The target is the twin-arginine translocation pathway signal protein from Novosphingobium pentaromativorans.

Target sequence: MTLSRRHIIGGVLVGTAGLVAPRAFAAVRSTDAPDLLPQAKAALDAHASRIRHRDVVGLVDFSQPSRNPRFQIVDLSSGRILQTYFVAHGRGSDPGNSGFVERFSNRPGSNASCRGGFLTASTYYGKHGRSGRLVGLDPDNSNAASRAIVMHGADYVNPHMARISGRIGRSLGCFSVPVHDINEVLGHLGEGRLLFASK

Starting minibinder sequence: QRRLTTFQRMDKILYAAIEQWQQQQRQRGLPPDPSLFADSLSPSDRERIKKLYAKLLDVPEDDPEVADLLAQLKAAFQKALQ

Here is the predicted structure of the unmutated complex.
């Protein structure tokens, strides 16, 4: 485990995550985690008619606990990790609050994370601030849009909390990241790109 | 008058502790780099704070224990900074 073990601290002051997050250097592979990049490349090929941009992908490795940065932005031409973020999972995927995704669900009302390829769509401002819409591309996440599963910032995703306590909060299925990271995430994963999430 | 969520209140307590710790570091001529804060805590203080965080993450927003757990979290950080 090289890059996935580096904790990123947010900005320091004034009610933010407050601490400067170290940039992860590109090392995509780890012997202790699944290699999602081949699966993401297969998803790009399978959904080529819908995914407009093949320059970067977002990878969410739900085999890792939520206390580890597990949301990677990967440059496809080099295979390098450009950035790594913390990301929450749904309460329905972790009812015992172990910090691990125990199961996925596509079912409305489950409050669970779902897996597979997601097409990134328009950004907007909502009750969680700036947010990115997602369209599920696979049978296991086909309800993502109707469930309003989006990328957004959330106060309960705090790198200091993760480092001190070994936990972050859980979402209702959304891909929630630290508040100070959401704009950068949406900058990488603008409309027409792939977010791929699996265990 | 906007009400803060439990998580926002936990964050206020955390960042007040980090700010106080940074002030102590500056007075001692040490780096006030907040990335070092978690590692500066003793194992016993960290374990106490970890348990309080785990409880606060599990309680409902309107749970009557929230105020008491937040007070305990604040006290745990104050002790850790002595």
């Amino acid at each position: 485990m090289t890059l996935s073990r580096r904790h990123i601290i947010g900005g320091v002051l004034v009610g933010t995550a407050g601490l400067v997050a170290p940039r992860a250097f590109a090392a995509v592979r780890s012997t202790d985690a699944p290699d999602l990049l081949p699966q993401a490349k297969a998803a790009l090929d399978a959904h080529a008619s819908r995914i407009r941009h093949r320059d970067v992908v977002g990878l969410v490795d739900f085999s890792q606990p939520s206390r580890n940065p597990r949301f990677q932005i990967v440059d496809l031409s080099s295979g390098r990790i450009l950035q790594t973020y913390f990301v929450a999972h749904g309460r329905g995927s972790d009812p015992g609050n172990s910090g691990f995704v125990e199961r996925f669900s596509n079912r409305p009302g489950s409050n669970a994370s779902c897996r597979g390829g997601f097409l990134t769509a328009s950004t907007y401002y909502g009750k969680h601030g700036r947010s990115g819409r997602l369209v599920g591309l696979d049978p296991d996440n086909s309800n993502a849009a109707s469930r309003a599963i989006v990328m957004h910032g959330a106060d309960y995703v705090n790198p200091h909390m993760a480092r001190i306590s070994g936990r972050i909060g859980r979402s209702l299925g959304c891909f929630s990241v630290p508040v100070h990271d959401i704009n950068e995430v949406l900058g990488h994963l603008g409309e027409g790109r792939l977010l791929f999430a699996s265990k | 008058q906007r009400r803060l969520t439990t998580f926002q209140r936990m964050d206020k307590i955390l960042y007040a502790a980090i700010e106080q710790w940074q002030q102590q570091q500056r007075q001692r001529g040490l780096p006030p780099d907040p990335s070092l804060f978690a590692d500066s805590l003793s194992p016993s203080d960290r374990e106490r704070i970890k348990k309080l965080y785990a409880k606060l993450l599990d309680v409902p927003e309107d749970d009557p224990e929230v105020a008491d757990l937040l007070a305990q979290l604040k006290a745990a950080f104050q002790k850790a900074l002595q």

All structures and mutation effects described here are computed predictions, not measurements.

Is the binder mutation S35D predicted to help, hurt or be neutral?

Neutral, so the starting design remains the baseline. S35, in helix 2, has no stable contact with the target. D35 forms a backbone hydrogen bond to target R163 and the binder shifts position, with no net benefit.

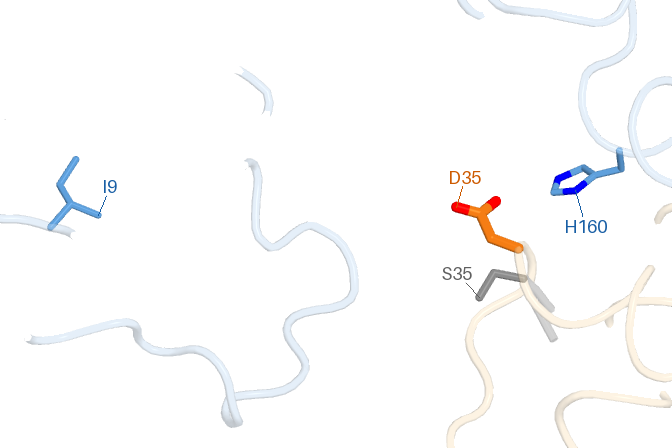
S35D near target I9 and H160, with the old side chain gray, the new one orange and target residues blue. These views use one predicted model apiece and draw its polar contacts as dashes; the text follows the consensus of the predictions, so the two can differ.

Compared with the baseline, do F7P, P32A and S35D together improve predicted binding?

Yes, it improves, and this becomes the baseline. F7 rests against target Y156, while P7 also reaches target D155. With the binder repositioned, D35 forms a salt bridge with target R163, and binder L14 meets target M161. Position 32 makes no lasting contact either way. S35D alone was neutral, so the gain seems to need at least one of its companions.

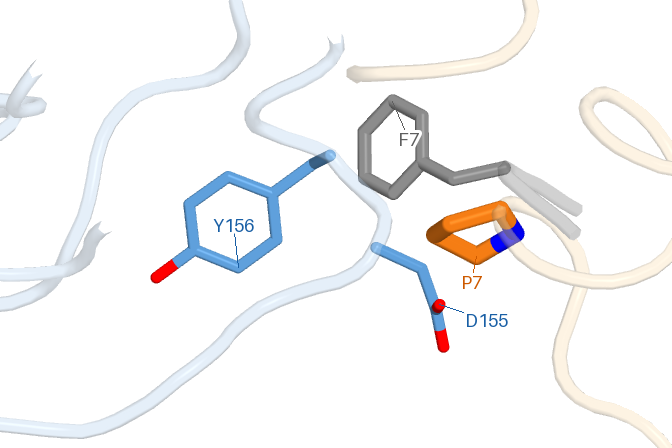
F7P beside target D155 and Y156.

Can R46Y be regarded as beneficial for predicted engagement of the target?

No, it is strongly detrimental and is dropped. R46, in helix 3, only grazes target R163 and I164, and with tyrosine the binder cannot be placed reliably. A rigid ring may fit poorly where a flexible arginine can bend away.

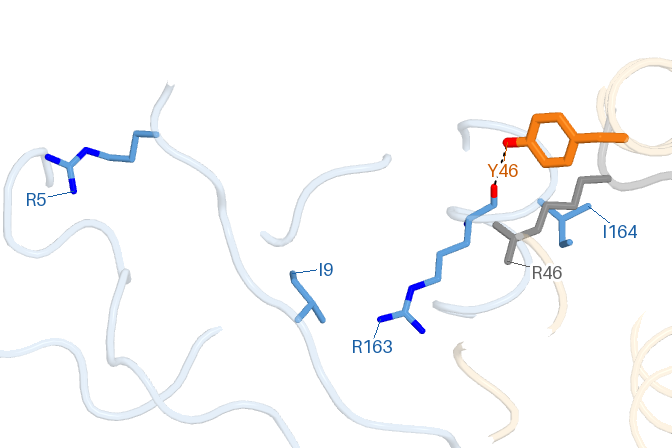
R46Y with target R5, I9, R163 and I164.

How does D11N rate in the prediction: helpful, harmful or neutral?

It helps greatly and joins the baseline. D11, in helix 1, hydrogen-bonds to target N158 but puts a negative charge near target D155. N11 keeps that bond and adds another to the backbone of D155, while binder F77 regains a contact with target I164. The amide probably succeeds by replacing repulsion with a hydrogen bond at almost the same size.

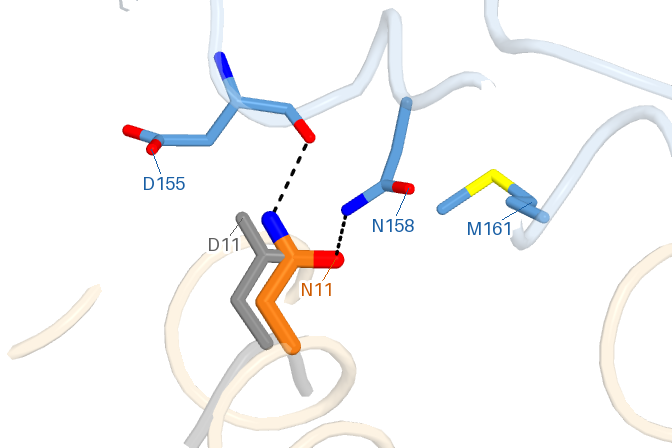
D11N among target D155, N158 and M161.

Is the version with L41F, L57K and F77W expected to bind better than the baseline?

No, predicted binding declines sharply, and the step is discarded. Binder L41 and F77 lie against target I164, while binder L57 touches target M161, I168 and G169. The variant has no dependable placement. Larger rings may crowd I164, or lysine may suit leucine's largely nonpolar surroundings poorly.

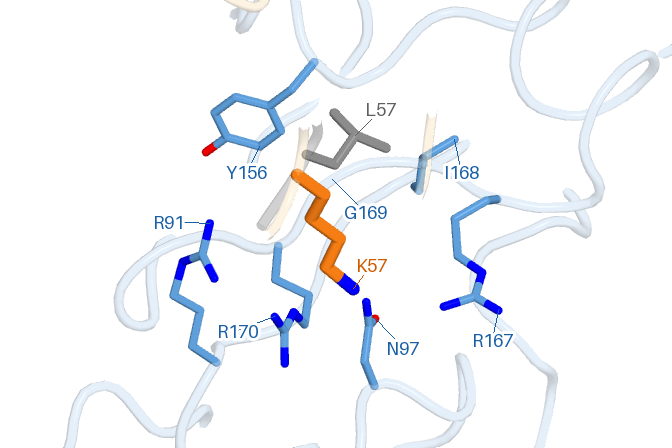
L57K overlaid on the earlier pose, with target R91, N97, Y156 and R167 through R170.

Do L41M, R46V and Y53W benefit modelled engagement?

No, they are detrimental and are not kept. M41 still meets target I164, but V46 loses arginine's hydrogen bond to the backbone of target R163. W53 retains tyrosine's contact with target M161 and gives up target S165. Binder I49 and F77 also leave I164, so the cost may be spread across several positions.

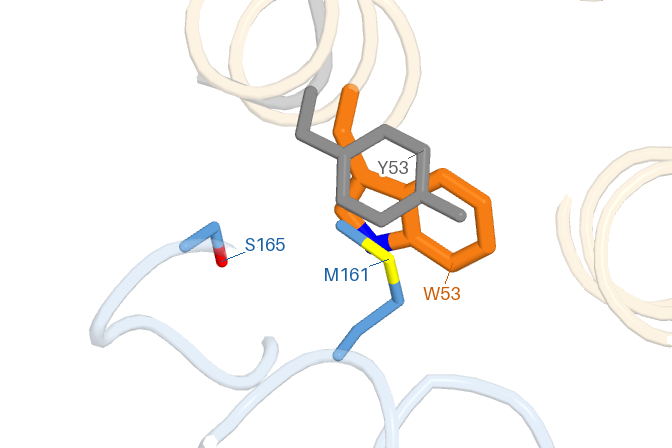
Y53W beside target M161 and S165.

Are L14F, K50R and L57F predicted to help, hurt or make no difference?

They hurt badly, and the baseline stands. F14 presses on target H160, M161 and I164, which L14 only brushes. R50 stays on target S165, and F57 adds target R167 to leucine's contacts. However, binder I18, R46 and F77 lose their contacts with target H160, R163 and I164, respectively, suggesting that added bulk displaces neighbors.

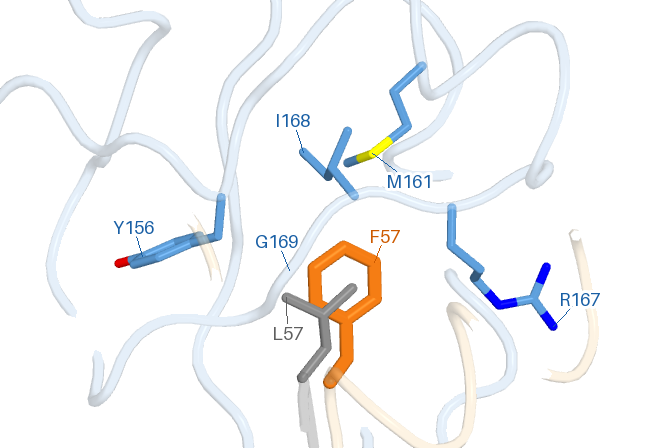
L57F with target Y156, M161, R167, I168 and G169.

Does predicted binding improve with P34E, F37V and I49V?

No, it is on a par, and the baseline is unchanged. E34 hydrogen-bonds to target H160, which proline hardly reaches, but both valines loosen the packing that F37 and I49 provide on target I164. The gains and losses may cancel.

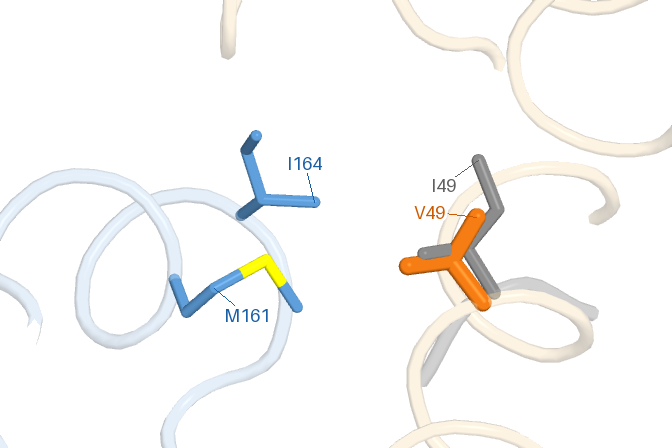
I49V near target M161 and I164.

Can R46A be considered beneficial in the model?

No, it is inconsequential and is not adopted. Alanine gives up the hydrogen bond to the backbone of target R163 and only skims target I164. That bond appears dispensable, which suggests that the trouble with R46Y comes from adding tyrosine rather than losing arginine.

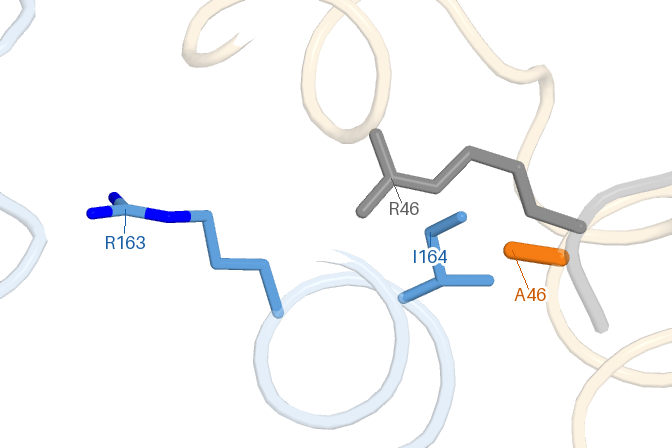
R46A beside target R163 and I164.

What is the forecast for F77L: help, harm or neither?

Neither, so F77 stays. This helix 4 ring touches target I164, whereas leucine has no consistent target contact. The ring's contact comes and goes between designs and is probably peripheral.

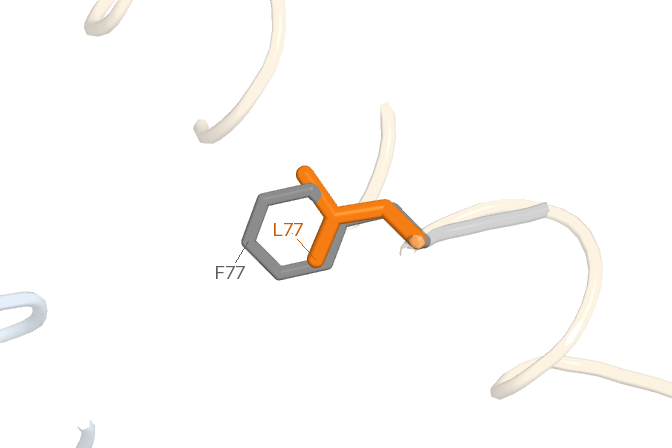
F77L with the old binder overlaid on the new pose and no target residue close enough to draw.

Against the baseline, do L14Y, Y15F and L41F strengthen computed binding?

No, it falls steeply, and none is retained. Y14 turns light contacts into packing on target H160, M161 and I164, while F41 stays on I164. F15 loses tyrosine's hydrogen bond to target N158 and most of its contact with H160. Binder I18 separates from H160, as in the step containing L14F, again hinting that a ring at position 14 is too large.

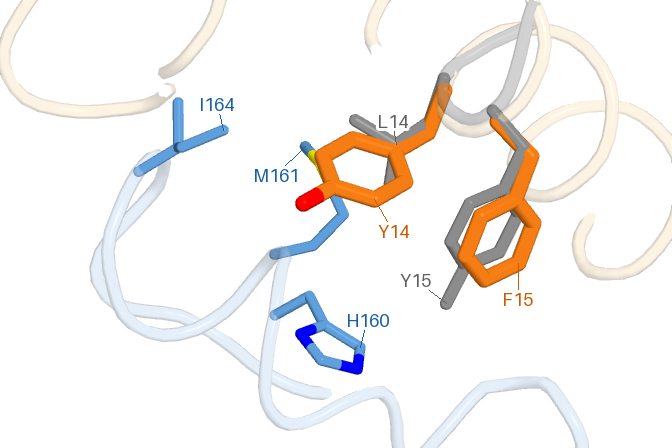
L14Y and Y15F with target H160, M161 and I164, the old binder overlaid on the new pose.

Is the combination of E47R, K50R and L57K beneficial for predicted engagement?

No, it is highly detrimental and is set aside. In the baseline, E47 has no regular target partner, K50 touches target S165, and L57 lies against target M161, I168 and G169. The variant yields no trustworthy arrangement. Both steps containing L57K end this way, perhaps because lysine brings positive charge near target R167 and R170, though neither isolates it.

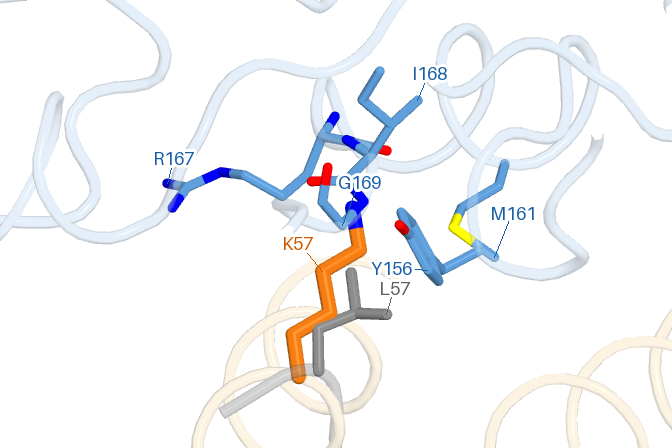
L57K overlaid on the earlier pose, with target Y156, M161, R167, I168 and G169.

Should Y15D, R48E and L73F be expected to help, hurt or be neutral?

They help, and all three enter the baseline. F73 reaches from helix 4 to target M161, a contact L73 lacks. D15 gives up tyrosine's hydrogen bond to target N158 and its packing on target H160, and position 48 stays off the interface. An aromatic ring against methionine is a plausible source of the gain, but the mutations are not tested separately.

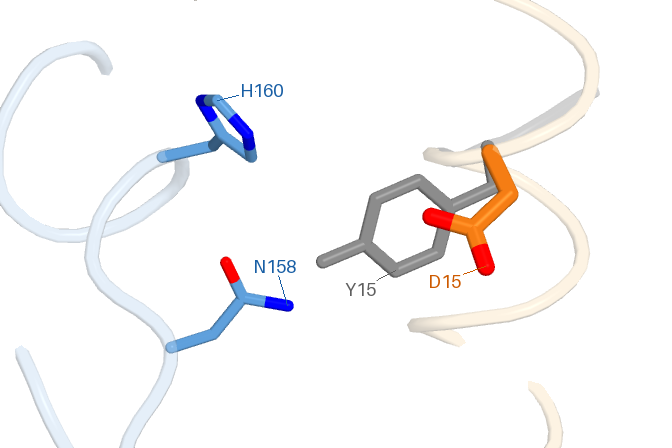
Y15D near target N158 and H160.

Does the Q8Y, D35G and R46Y version have better predicted binding?

No, it declines greatly, and the baseline holds. Y8 still touches target D155 but loses glutamine's hydrogen bond, and G35 loses the salt bridge to target R163. The binder shifts, and Y46 packs against target I164 and bonds to its backbone, where arginine made only slight contact. These additions apparently cannot offset the losses, and glycine may also weaken helix 2.

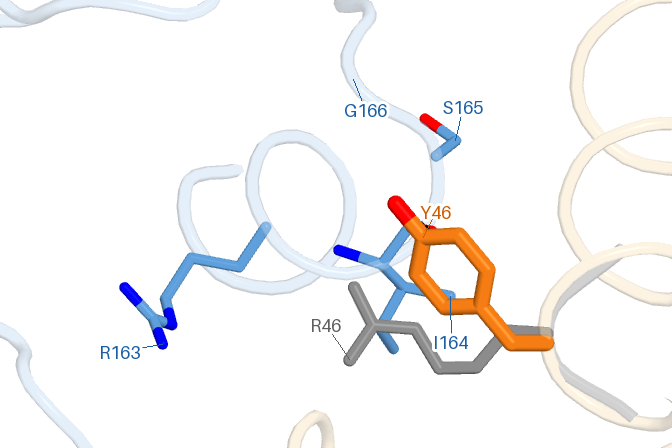
R46Y with target R163, I164, S165 and G166, the old binder overlaid on the new pose.

Can L14E, L41D and F73W be counted as beneficial for modelled binding?

No, they are severely detrimental and are rejected. Binder L14 and F73 cover target M161, and binder L41 covers target I164. After the mutations, the binder's position is uncertain. Burying acids against these hydrophobic residues is probably costly, and tryptophan may add crowding.

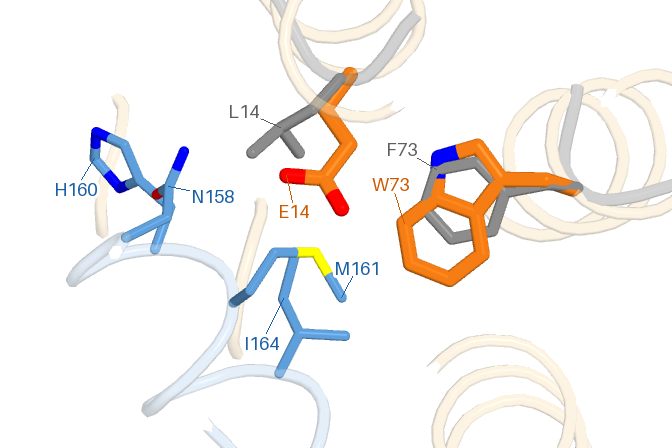
L14E and F73W overlaid on the earlier pose, with target N158, H160, M161 and I164.

How do Q8K, N11L and K50Q rate for predicted binding: helpful, harmful or neutral?

Harmful, so they are left out. K8 trades a hydrogen bond to target D155 for a salt bridge. Q50 removes a positive charge near target R167 and bonds to the backbone of target S165. Both look favorable, but L11 loses asparagine's hydrogen bonds to target D155 and N158, which may outweigh them.

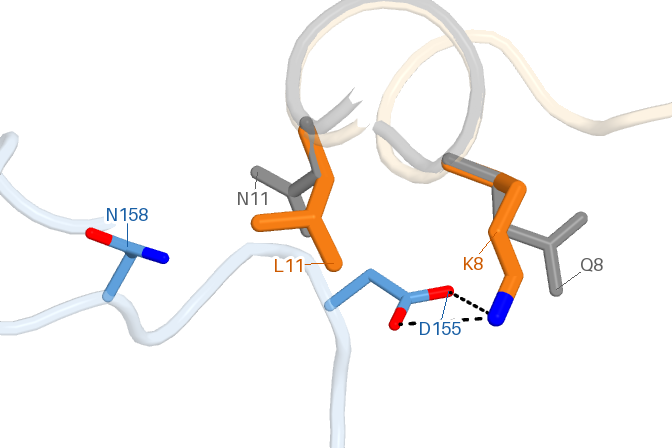
N11L and Q8K with target D155 and N158, the old binder overlaid on the new pose.

Are Q8D, N11Y and A38R predicted to improve binding over the baseline?

No, predicted binding drops sharply, and they are not carried forward. Binder Q8 and N11 hydrogen-bond to target D155, and binder A38 nestles against target R163 and I164. No reliable complex emerges for the variant. D8 could repel D155, R38 could repel R163, and Y11 may be too large for asparagine's place.

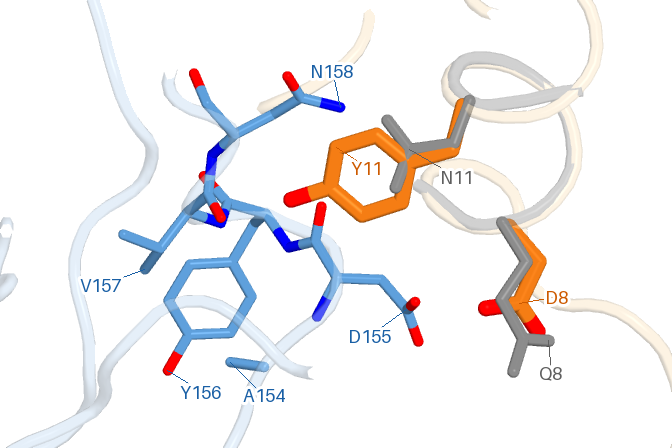
N11Y and Q8D overlaid on the earlier pose, with target A154 through N158.

Which design comes out best overall?

It carries F7P, D11N, Y15D, P32A, S35D, R48E and L73F. It is predicted to bind far better than the starting design, with a confidently modelled interface.

Final sequence: QRRLTTPQRMNKILDAAIEQWQQQQRQRGLPADPDLFADSLSPSDREEIKKLYAKLLDVPEDDPEVADLLAQFKAAFQKALQ

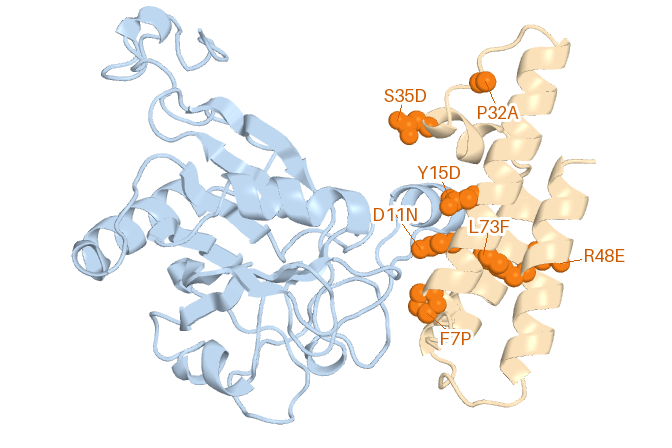
The whole final complex, with the target pale blue, the binder pale orange and side chains that differ from the start as orange spheres.

What does this target want from a binder?

The predictions favor a hydrophobic surface fitted around target M161 and I164. Binder L14, Y53 and F73 cover the methionine, while F37, A38, L41 and I49 surround the isoleucine. Binder F77 also touches it, but leucine serves about as well there.

Around that center, they favor matched polar partners. The clearest case is asparagine at binder position 11, which bonds to target N158 and the backbone of target D155 without repelling that acid. Binder P7 packs beside it on target D155 and Y156, and binder Q8 adds a hydrogen bond to D155. Acidic binder residues meet the target's arginines, D35 pairing with R163 and D58 with R91 and R170. Binder L57 rests on target G169 and makes a backbone hydrogen bond to target R91.

The predictions disfavor aspartate at binder position 11 and tyrosine at 46, where alanine is tolerated. Less certainly, because these mutations come in groups, they also argue against aromatic rings at 14 and 41, acids at those same positions, lysine at 57, and giving up the polar contacts at 11 and 35.